A tryptophan on a loop, with an aspartate and an arginine nearby, was the most distinctive residue of this site on an NlpC/P60 domain-containing protein from Streptosporangiales. The binder was a helical miniprotein of 65 residues. All structures and changes in binding came from a computational model, and none was measured at the bench.

Target sequence: MRGTPYSWGGGGPDGPSFGIGRGAGTRGFDCSGLAEYAWSRAGARIGGDTSAQWNAGVHVPRSQIRPGDLIFFASNPANPATIHHVGIAIDATRMVHAPFTGSTVRVDTWAGVPSREREFIGIVRPA

Starting binder: MSERKRAVLEGKRAAGELIDQNGKNRKEIERKFREKIDEAAASADDPAMVRIVYVNNLHQVLAEL

Structure prediction before any mutation:
Amino acid sequence: MRGTPYSWGGGGPDGPSFGIGRGAGTRGFDCSGLAEYAWSRAGARIGGDTSAQWNAGVHVPRSQIRPGDLIFFASNPANPATIHHVGIAIDATRMVHAPFTGSTVRVDTWAGVPSREREFIGIVRPA
Amino acid sequence: MSERKRAVLEGKRAAGELIDQNGKNRKEIERKFREKIDEAAASADDPAMVRIVYVNNLHQVLAEL
């Protein structure tokens, strides 16, 4: 899935899809669509949006992060309603994610990056 | 289709339309989108859930500006 285009509203349990609005012309994933696809392959149904995914498993401490855990970022990290991004942990510092329109699914380091650290709100391990 | 799934799709569609119509005018996008939130919640079986889904979509669109 790395290299697949970001698509606003794209993706789901069966893989990449044409999104909606600005994503209508692009077959790909948005952040939550990628997470939904990845976890559907592992046999879990986590929902297609960040709010459902925030509630799709056990909230785990950052020190216990494992590959596959969902990492969430919010405009206000004291308020889950402001979550705007989700990634999938590959190790303690990096995630695979669909970042934004015009990008592709890729691995980025998030730990130690000031903007990501400011917005980090928590980790969910899907059940 | 469940109410949650419909709200996710409709919220993302509304967010995209507001960017297309208003460019990078953050305040106007937020104002118009909050009107959309109120409208969607008013006709919802679960208004609290619909508001949360739409607010998440609002923050997603604002993050792309």

The binder faced the target with helices 1 and 3. From helix 1, R4 and K12 formed salt bridges with target D49 and D30, respectively. From helix 3, N56 and H59 hydrogen-bonded around target T50 and S75, while E64 paired with target R22. The target's tryptophan, W8, lay against binder K12, Q60, V61 and E64. Each mutant was built on and compared with the reference, meaning the best design up to that point.

## Mutant 1: R4V+K12M

R4V+K12M ranked far worse than the starting design. In helix 1, R4 had paired with target D49 and hydrogen-bonded to S51, while K12 had paired with target D30 and bonded to the backbone of W8. Valine and methionine offer neither charge nor side-chain hydrogen bond donors, which may explain why the model could not place the mutant with confidence. The cost of each mutation could not be separated.

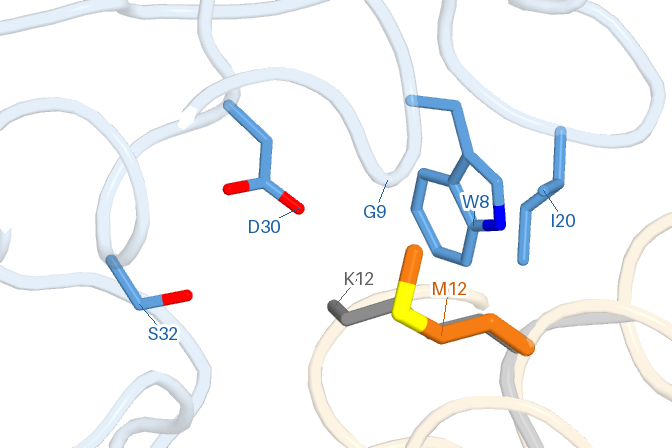
K12M laid onto the earlier pose near target W8 and D30, with the old side chain gray, the new one orange and target residues blue. Dashes in these pictures mark polar contacts in a single prediction; the text follows the consensus of the predictions, so the two can differ.

## Mutant 2: R4Y+E64D

R4Y+E64D was predicted to be severely damaging. Tyrosine removed the helix 1 charge facing target D49. Aspartate shortened the helix 3 side chain that had stretched across target W8 to R22 and T101. Either loss could have mattered, but no reliable complex emerged to tell them apart.

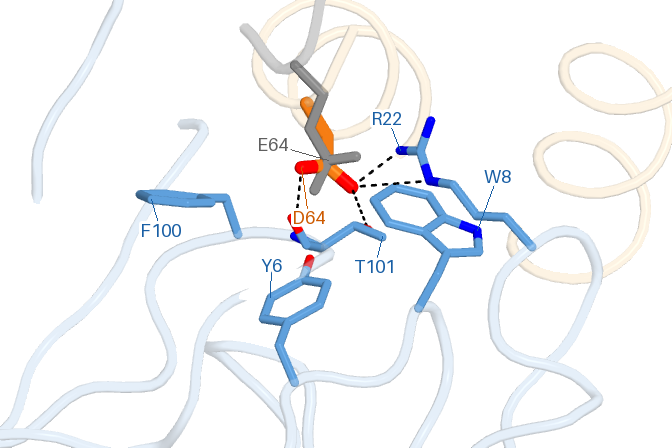
E64D with target W8, R22 and T101.

## Mutant 3: R13Y+Q60A

With R13Y+Q60A, the design was much less likely to bind, by the model. Binder R13, in helix 1, had only grazed target I20, whereas Q60, in helix 3, had rested against target W8 and H84. Lost packing at position 60 was a plausible cause, although the mutant's placement was uncertain and the tyrosine may have contributed.

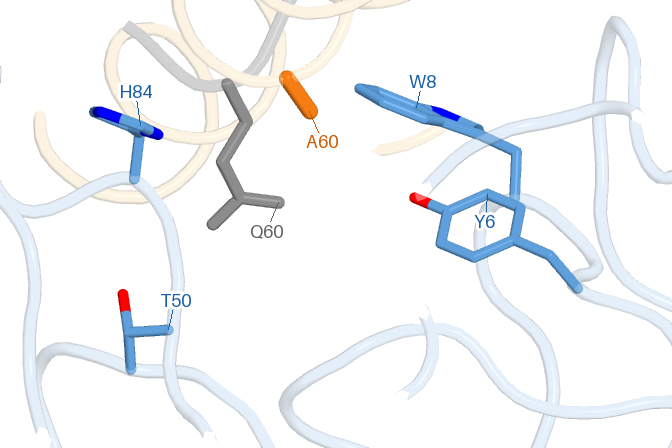
Q60A among target Y6, W8, T50 and H84.

## Mutant 4: V53T+Q60N

V53T+Q60N, both in helix 3, gave a far poorer predicted binder. V53 had made only marginal contact with target D49 and S51. Asparagine kept the amide of Q60 but was a methylene shorter, perhaps too short to meet target W8 and H84. Without a dependable pose or a single mutant, that remained an inference.

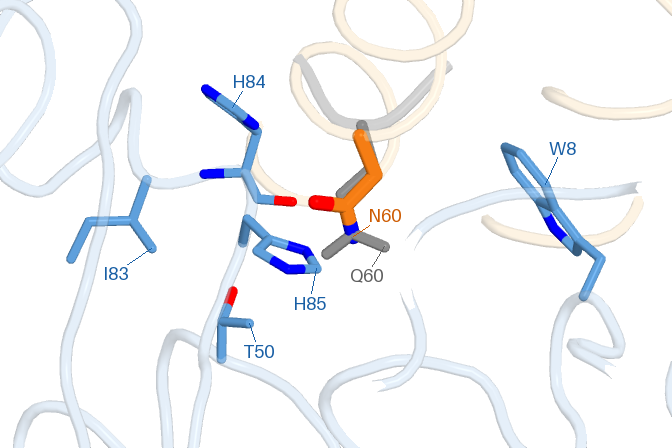
Q60N beside target W8, T50 and H84.

## Mutant 5: L9K+H59F

L9K+H59F ranked worse, leaving the starting design as the reference. L9, in helix 1, had brushed target I20, and H59, in helix 3, had hydrogen-bonded to target S75 while leaning on T82. Phenylalanine kept a ring but could not make that bond, and lysine brought a charge near a hydrophobic side chain. Either might have hurt, and the model settled on no convincing arrangement.

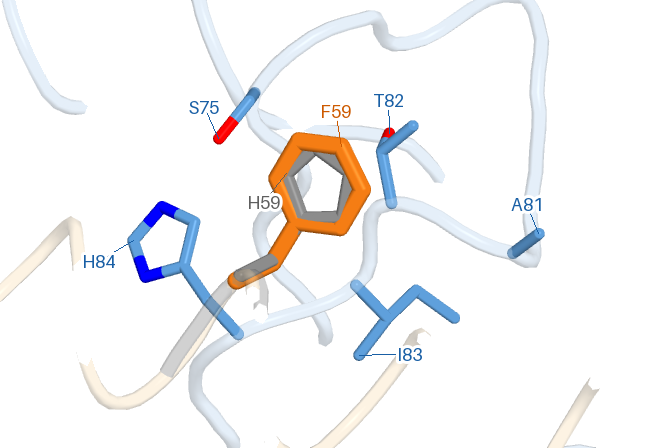
H59F near target S75, T82 and H84.

## Mutant 6: I52L

I52L was predicted to be advantageous and became the reference. Isoleucine at this helix 3 position had scarcely reached target S51, but leucine settled against both S51 and A81. Moving the branch one carbon farther from the backbone probably put the same hydrophobic bulk where the target could meet it.

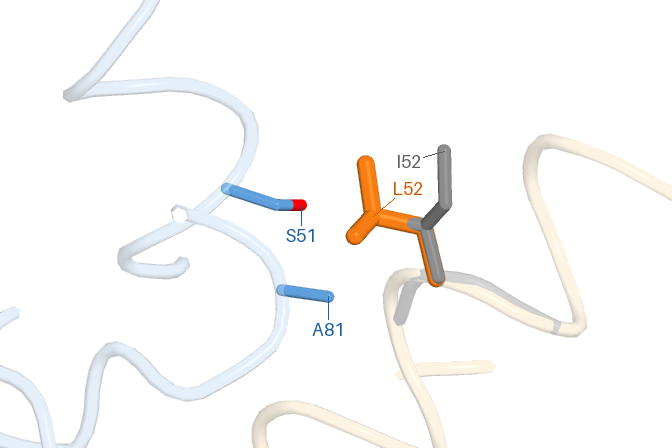
I52L with target S51 and A81.

## Mutant 7: K12R

K12R was predicted to weaken binding greatly. The helix 1 lysine had run alongside target W8, G9 and I20, engaging both D30 and the W8 backbone. Arginine preserved the charge, yet yielded no trustworthy complex. This single mutation suggested that positive charge was insufficient, perhaps because the broad guanidinium group could not fit where a compact amine had.

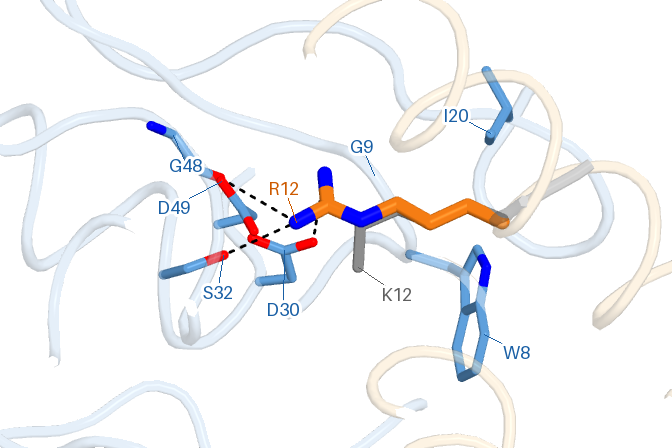
K12R among target W8, G9, I20 and D30.

## Mutant 8: E64D

On its own, E64D ranked worse than the reference. Near the end of helix 3, aspartate kept the salt bridge to target R22 and a hydrogen bond to T101, and now lay against R22. It lost the contact with target W8 and the bond to the T101 backbone. Glutamate's extra length apparently let it serve all these partners together.

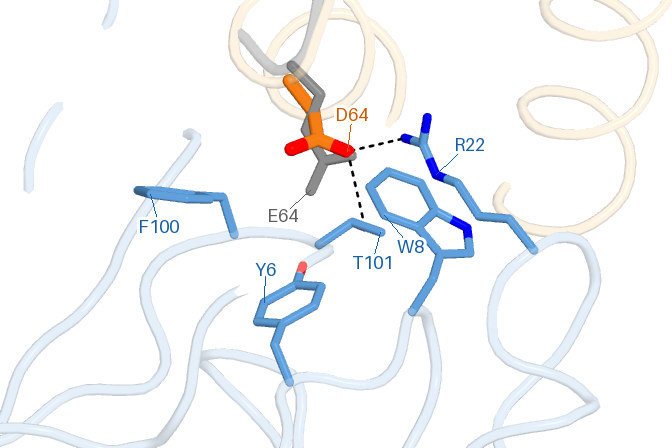
E64D beside target W8, R22, F100 and T101.

## Mutant 9: V8L+K12M

The helix 1 pair V8L+K12M was a much poorer predicted binder. Leucine enlarged a side chain that had sat against target D49. Methionine resembled lysine in shape but lacked the amine that had engaged target D30 and the W8 backbone. The pose was unresolved, and although the missing amine was a likely cause, V8L could not be cleared.

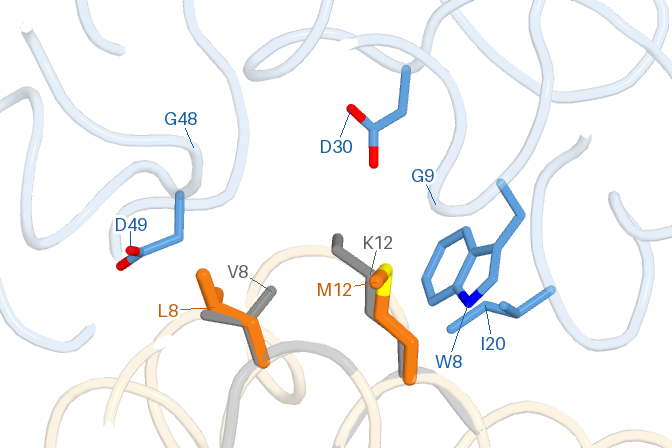
V8L+K12M overlaid on the earlier pose, with target W8, D30 and D49.

## Mutant 10: K12Q

K12Q made binding far less likely, by the model. Glutamine can donate hydrogen bonds, but it is neutral and shorter than lysine, so it could not replace the salt bridge from helix 1 to target D30. No credible bound structure resulted. Together with K12R, this implied that the position needed both lysine's charge and its shape.

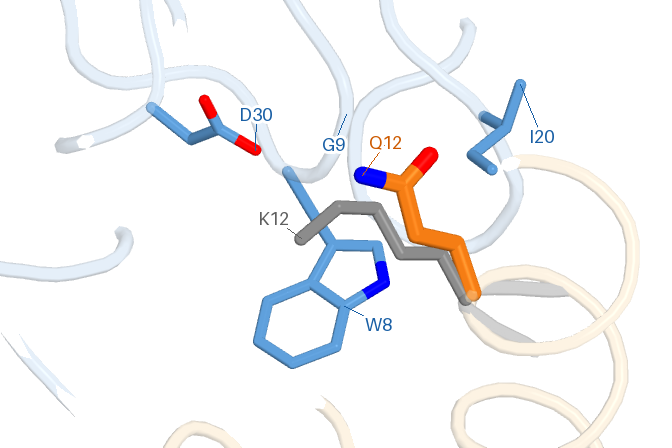
K12Q superimposed on the earlier pose beside target W8, G9, I20 and D30.

## Mutant 11: N25D+V55T

N25D+V55T ranked far better, and both mutations joined I52L in the reference. Binder position 25, in a loop, had no lasting target contact before or after. In helix 3, threonine touched target A81 as valine had. The new contacts appeared next door, where binder N56 gained a hydrogen bond to the backbone of target P80 and packing against I83. Threonine, similar in shape to valine but polar, may have helped seat the helix against that target loop, though neither mutation was tested alone.

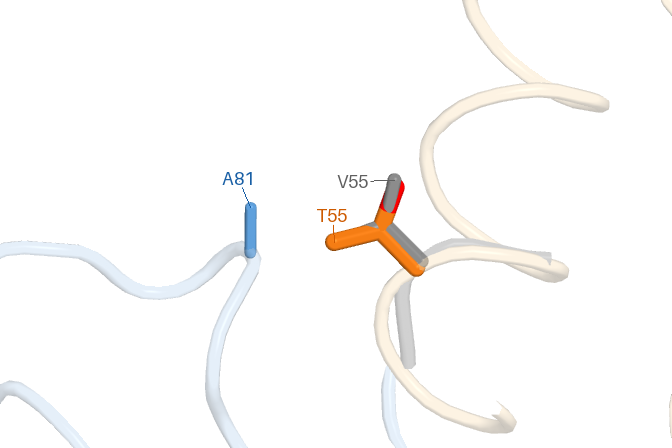
V55T next to target A81.

## Mutant 12: D20G

D20G was predicted to be tolerated, ranking about level with the reference, and was not adopted. The helix 1 aspartate had made glancing contact with target R22. Glycine made no steady contact, and neighboring binder I19 also lost its packing against R22. This end of the helix therefore seemed to contribute little in that reference.

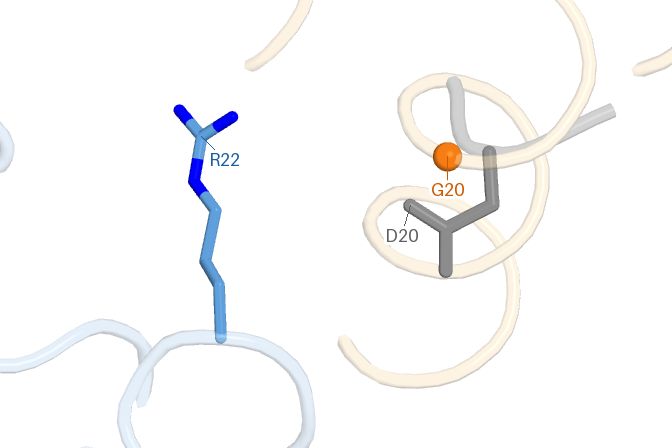
D20G near target R22.

## Mutant 13: I19A+E35A

I19A+E35A was predicted to strengthen binding, and the pair was carried forward. In helix 1, I19 had pressed against target R22, which alanine hardly reached. Position 35, in helix 2, had no persistent target contact in either form. Meanwhile, binder E64 gained packing against target T101. Less bulk beside R22 may have let the surroundings of E64 settle, or the alanines may have favored the helices, but neither mutation could be credited alone.

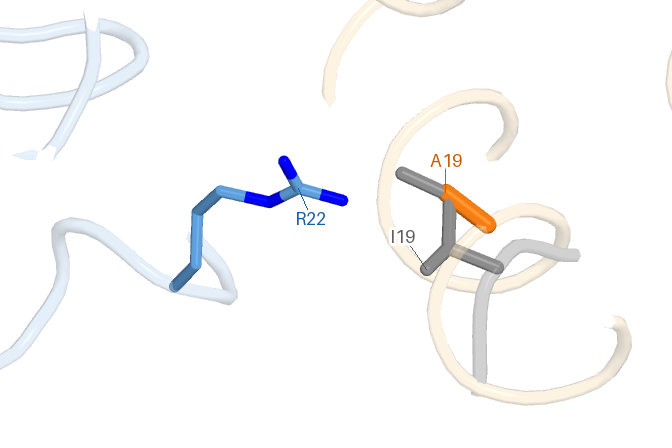
I19A beside target R22.

## Mutant 14: V61F

V61F was a poorer predicted binder than the new reference. Phenylalanine in helix 3 still met target W8, as valine had. Binder K12 gained contact with target G9 and binder E64 a hydrogen bond to target Y6, but binder H59 lost its packing against target S75. The larger ring may have shifted the helix, though these mixed changes did not clearly explain the result.

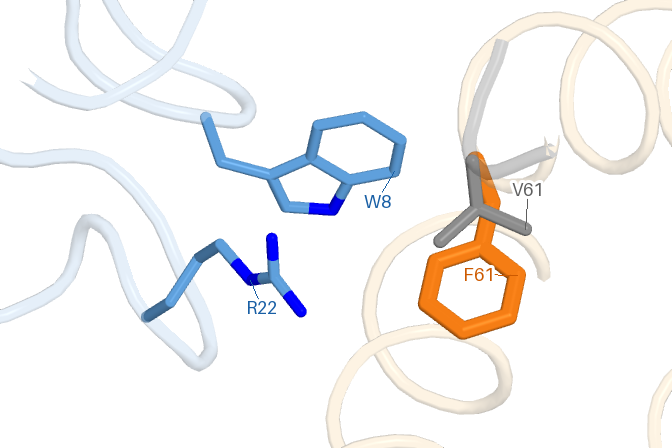
V61F with target W8 and R22.

## Mutant 15: V8I+K12A

The model predicted V8I+K12A to be highly damaging. Isoleucine added bulk to helix 1 beside target D49. Alanine removed both the amine that had paired with target D30 and the chain that had lain along W8 and I20. The binder could not be positioned reliably, as with every other replacement of K12, so the effect of V8I stayed unknown.

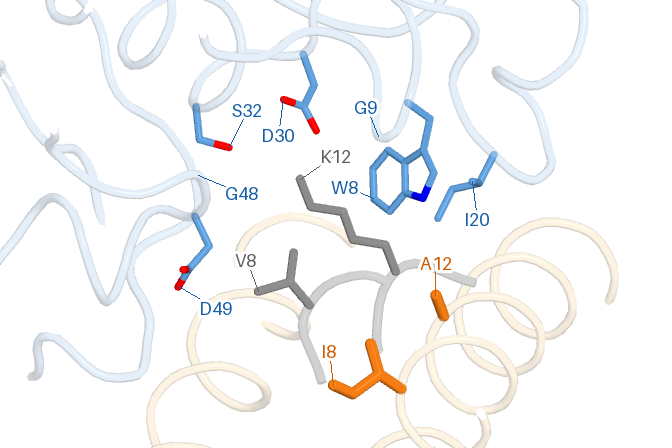
V8I+K12A laid over the earlier pose, with target W8, I20, D30 and D49.

## Mutant 16: A63M

A63M left the ranking essentially unchanged, and the reference kept alanine. Both side chains rested against target H84 from helix 3. There appeared to be room for a longer, flexible residue, but the added length brought no new contact.

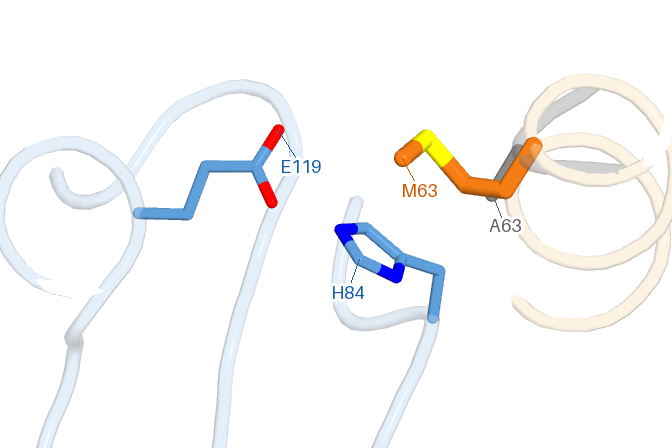
A63M near target H84 and E119.

## Mutant 17: L52R+V61L

L52R+V61L, both in helix 3, ranked far worse. Leucine at position 61 stayed against target W8, but arginine at 52 only skimmed target S51 and no longer met A81. Binder R4 also lost its hydrogen bond to target S51, and binder N56 and H59 lost their packing on target I83 and S75, respectively. A long, charged residue in place of the snug leucine may have unsettled the interface, although V61L could have shared the blame.

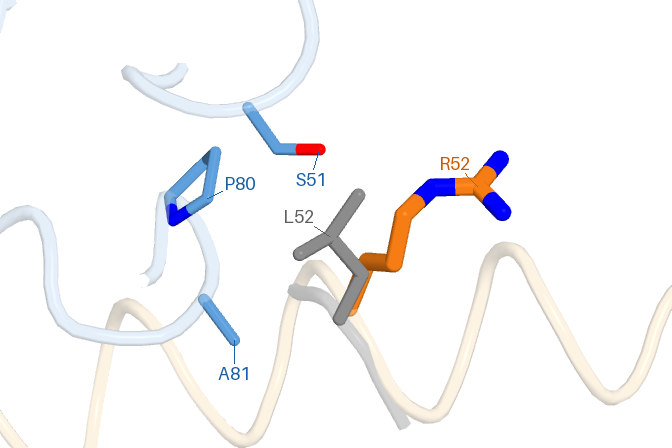
L52R beside target S51, P80 and A81.

## Mutant 18: R4M+H59L

R4M+H59L was predicted to weaken binding sharply. Methionine in helix 1 could not reproduce the bonds from R4 to target D49 and S51, nor could leucine in helix 3 replace the hydrogen bond from H59 to target S75. The model found no firm placement. Losing these polar groups was a reasonable explanation, with the share of each unknown.

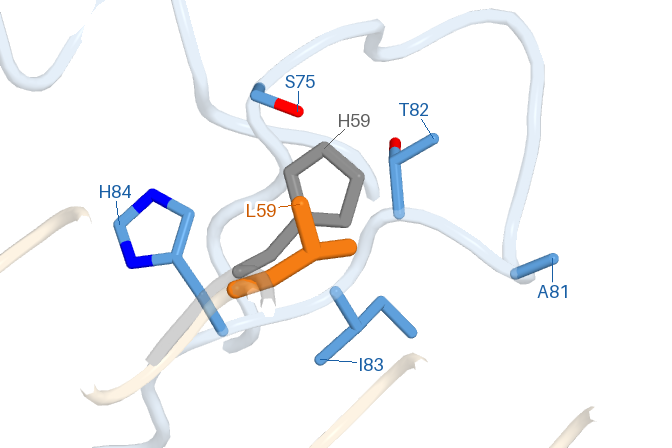
H59L among target S75, A81, T82 and H84.

## The resulting design and what the target favored

The best design was mutant 13, which carried I19A+N25D+E35A+I52L+V55T. It ranked far better than the start, and its interface was predicted with confidence.

Final binder: MSERKRAVLEGKRAAGELADQNGKDRKEIERKFRAKIDEAAASADDPAMVRLVYTNNLHQVLAEL

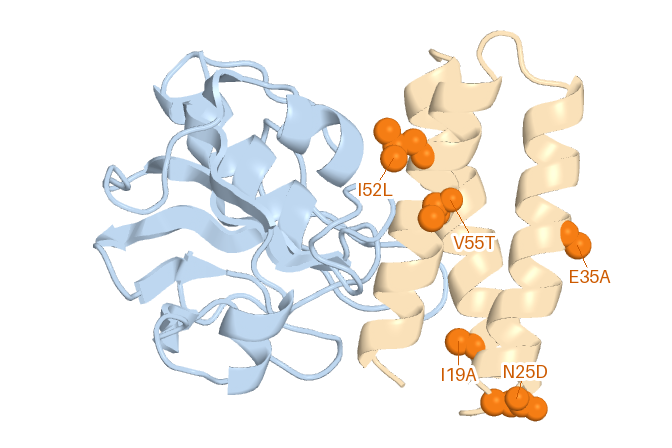
The whole final complex, with the target pale blue, the binder pale orange and side chains that differ from the start as orange spheres.

The predictions most clearly favored lysine at binder position 12, reaching target D30 and the W8 backbone, and glutamate at 64, long enough to span target W8, R22 and T101. Even substitutions that preserved charge ranked worse at both. They also favored keeping arginine at 4 for target D49 and S51, histidine at 59 for target S75, and glutamine at 60 against target W8 and H84, although that evidence came only from double mutants. Binder N56, hydrogen-bonded to target T50 and the backbones of S51, P80 and A81, looked central but was never mutated.

Around these polar contacts, the model preferred side chains of modest size: leucine at 52 against target S51 and A81, and valine at 61 against target W8. Threonine at 55 and alanine at 19 were favored too, each only as part of a pair with a mutation outside the interface. Positions 20 and 63 each tolerated the one replacement tried. The predictions argued against replacing K12, shortening E64 or Q60, trading the polar anchors for hydrophobic residues, and putting a bulky ring at 61 or, less certainly, a long charged side chain at 52.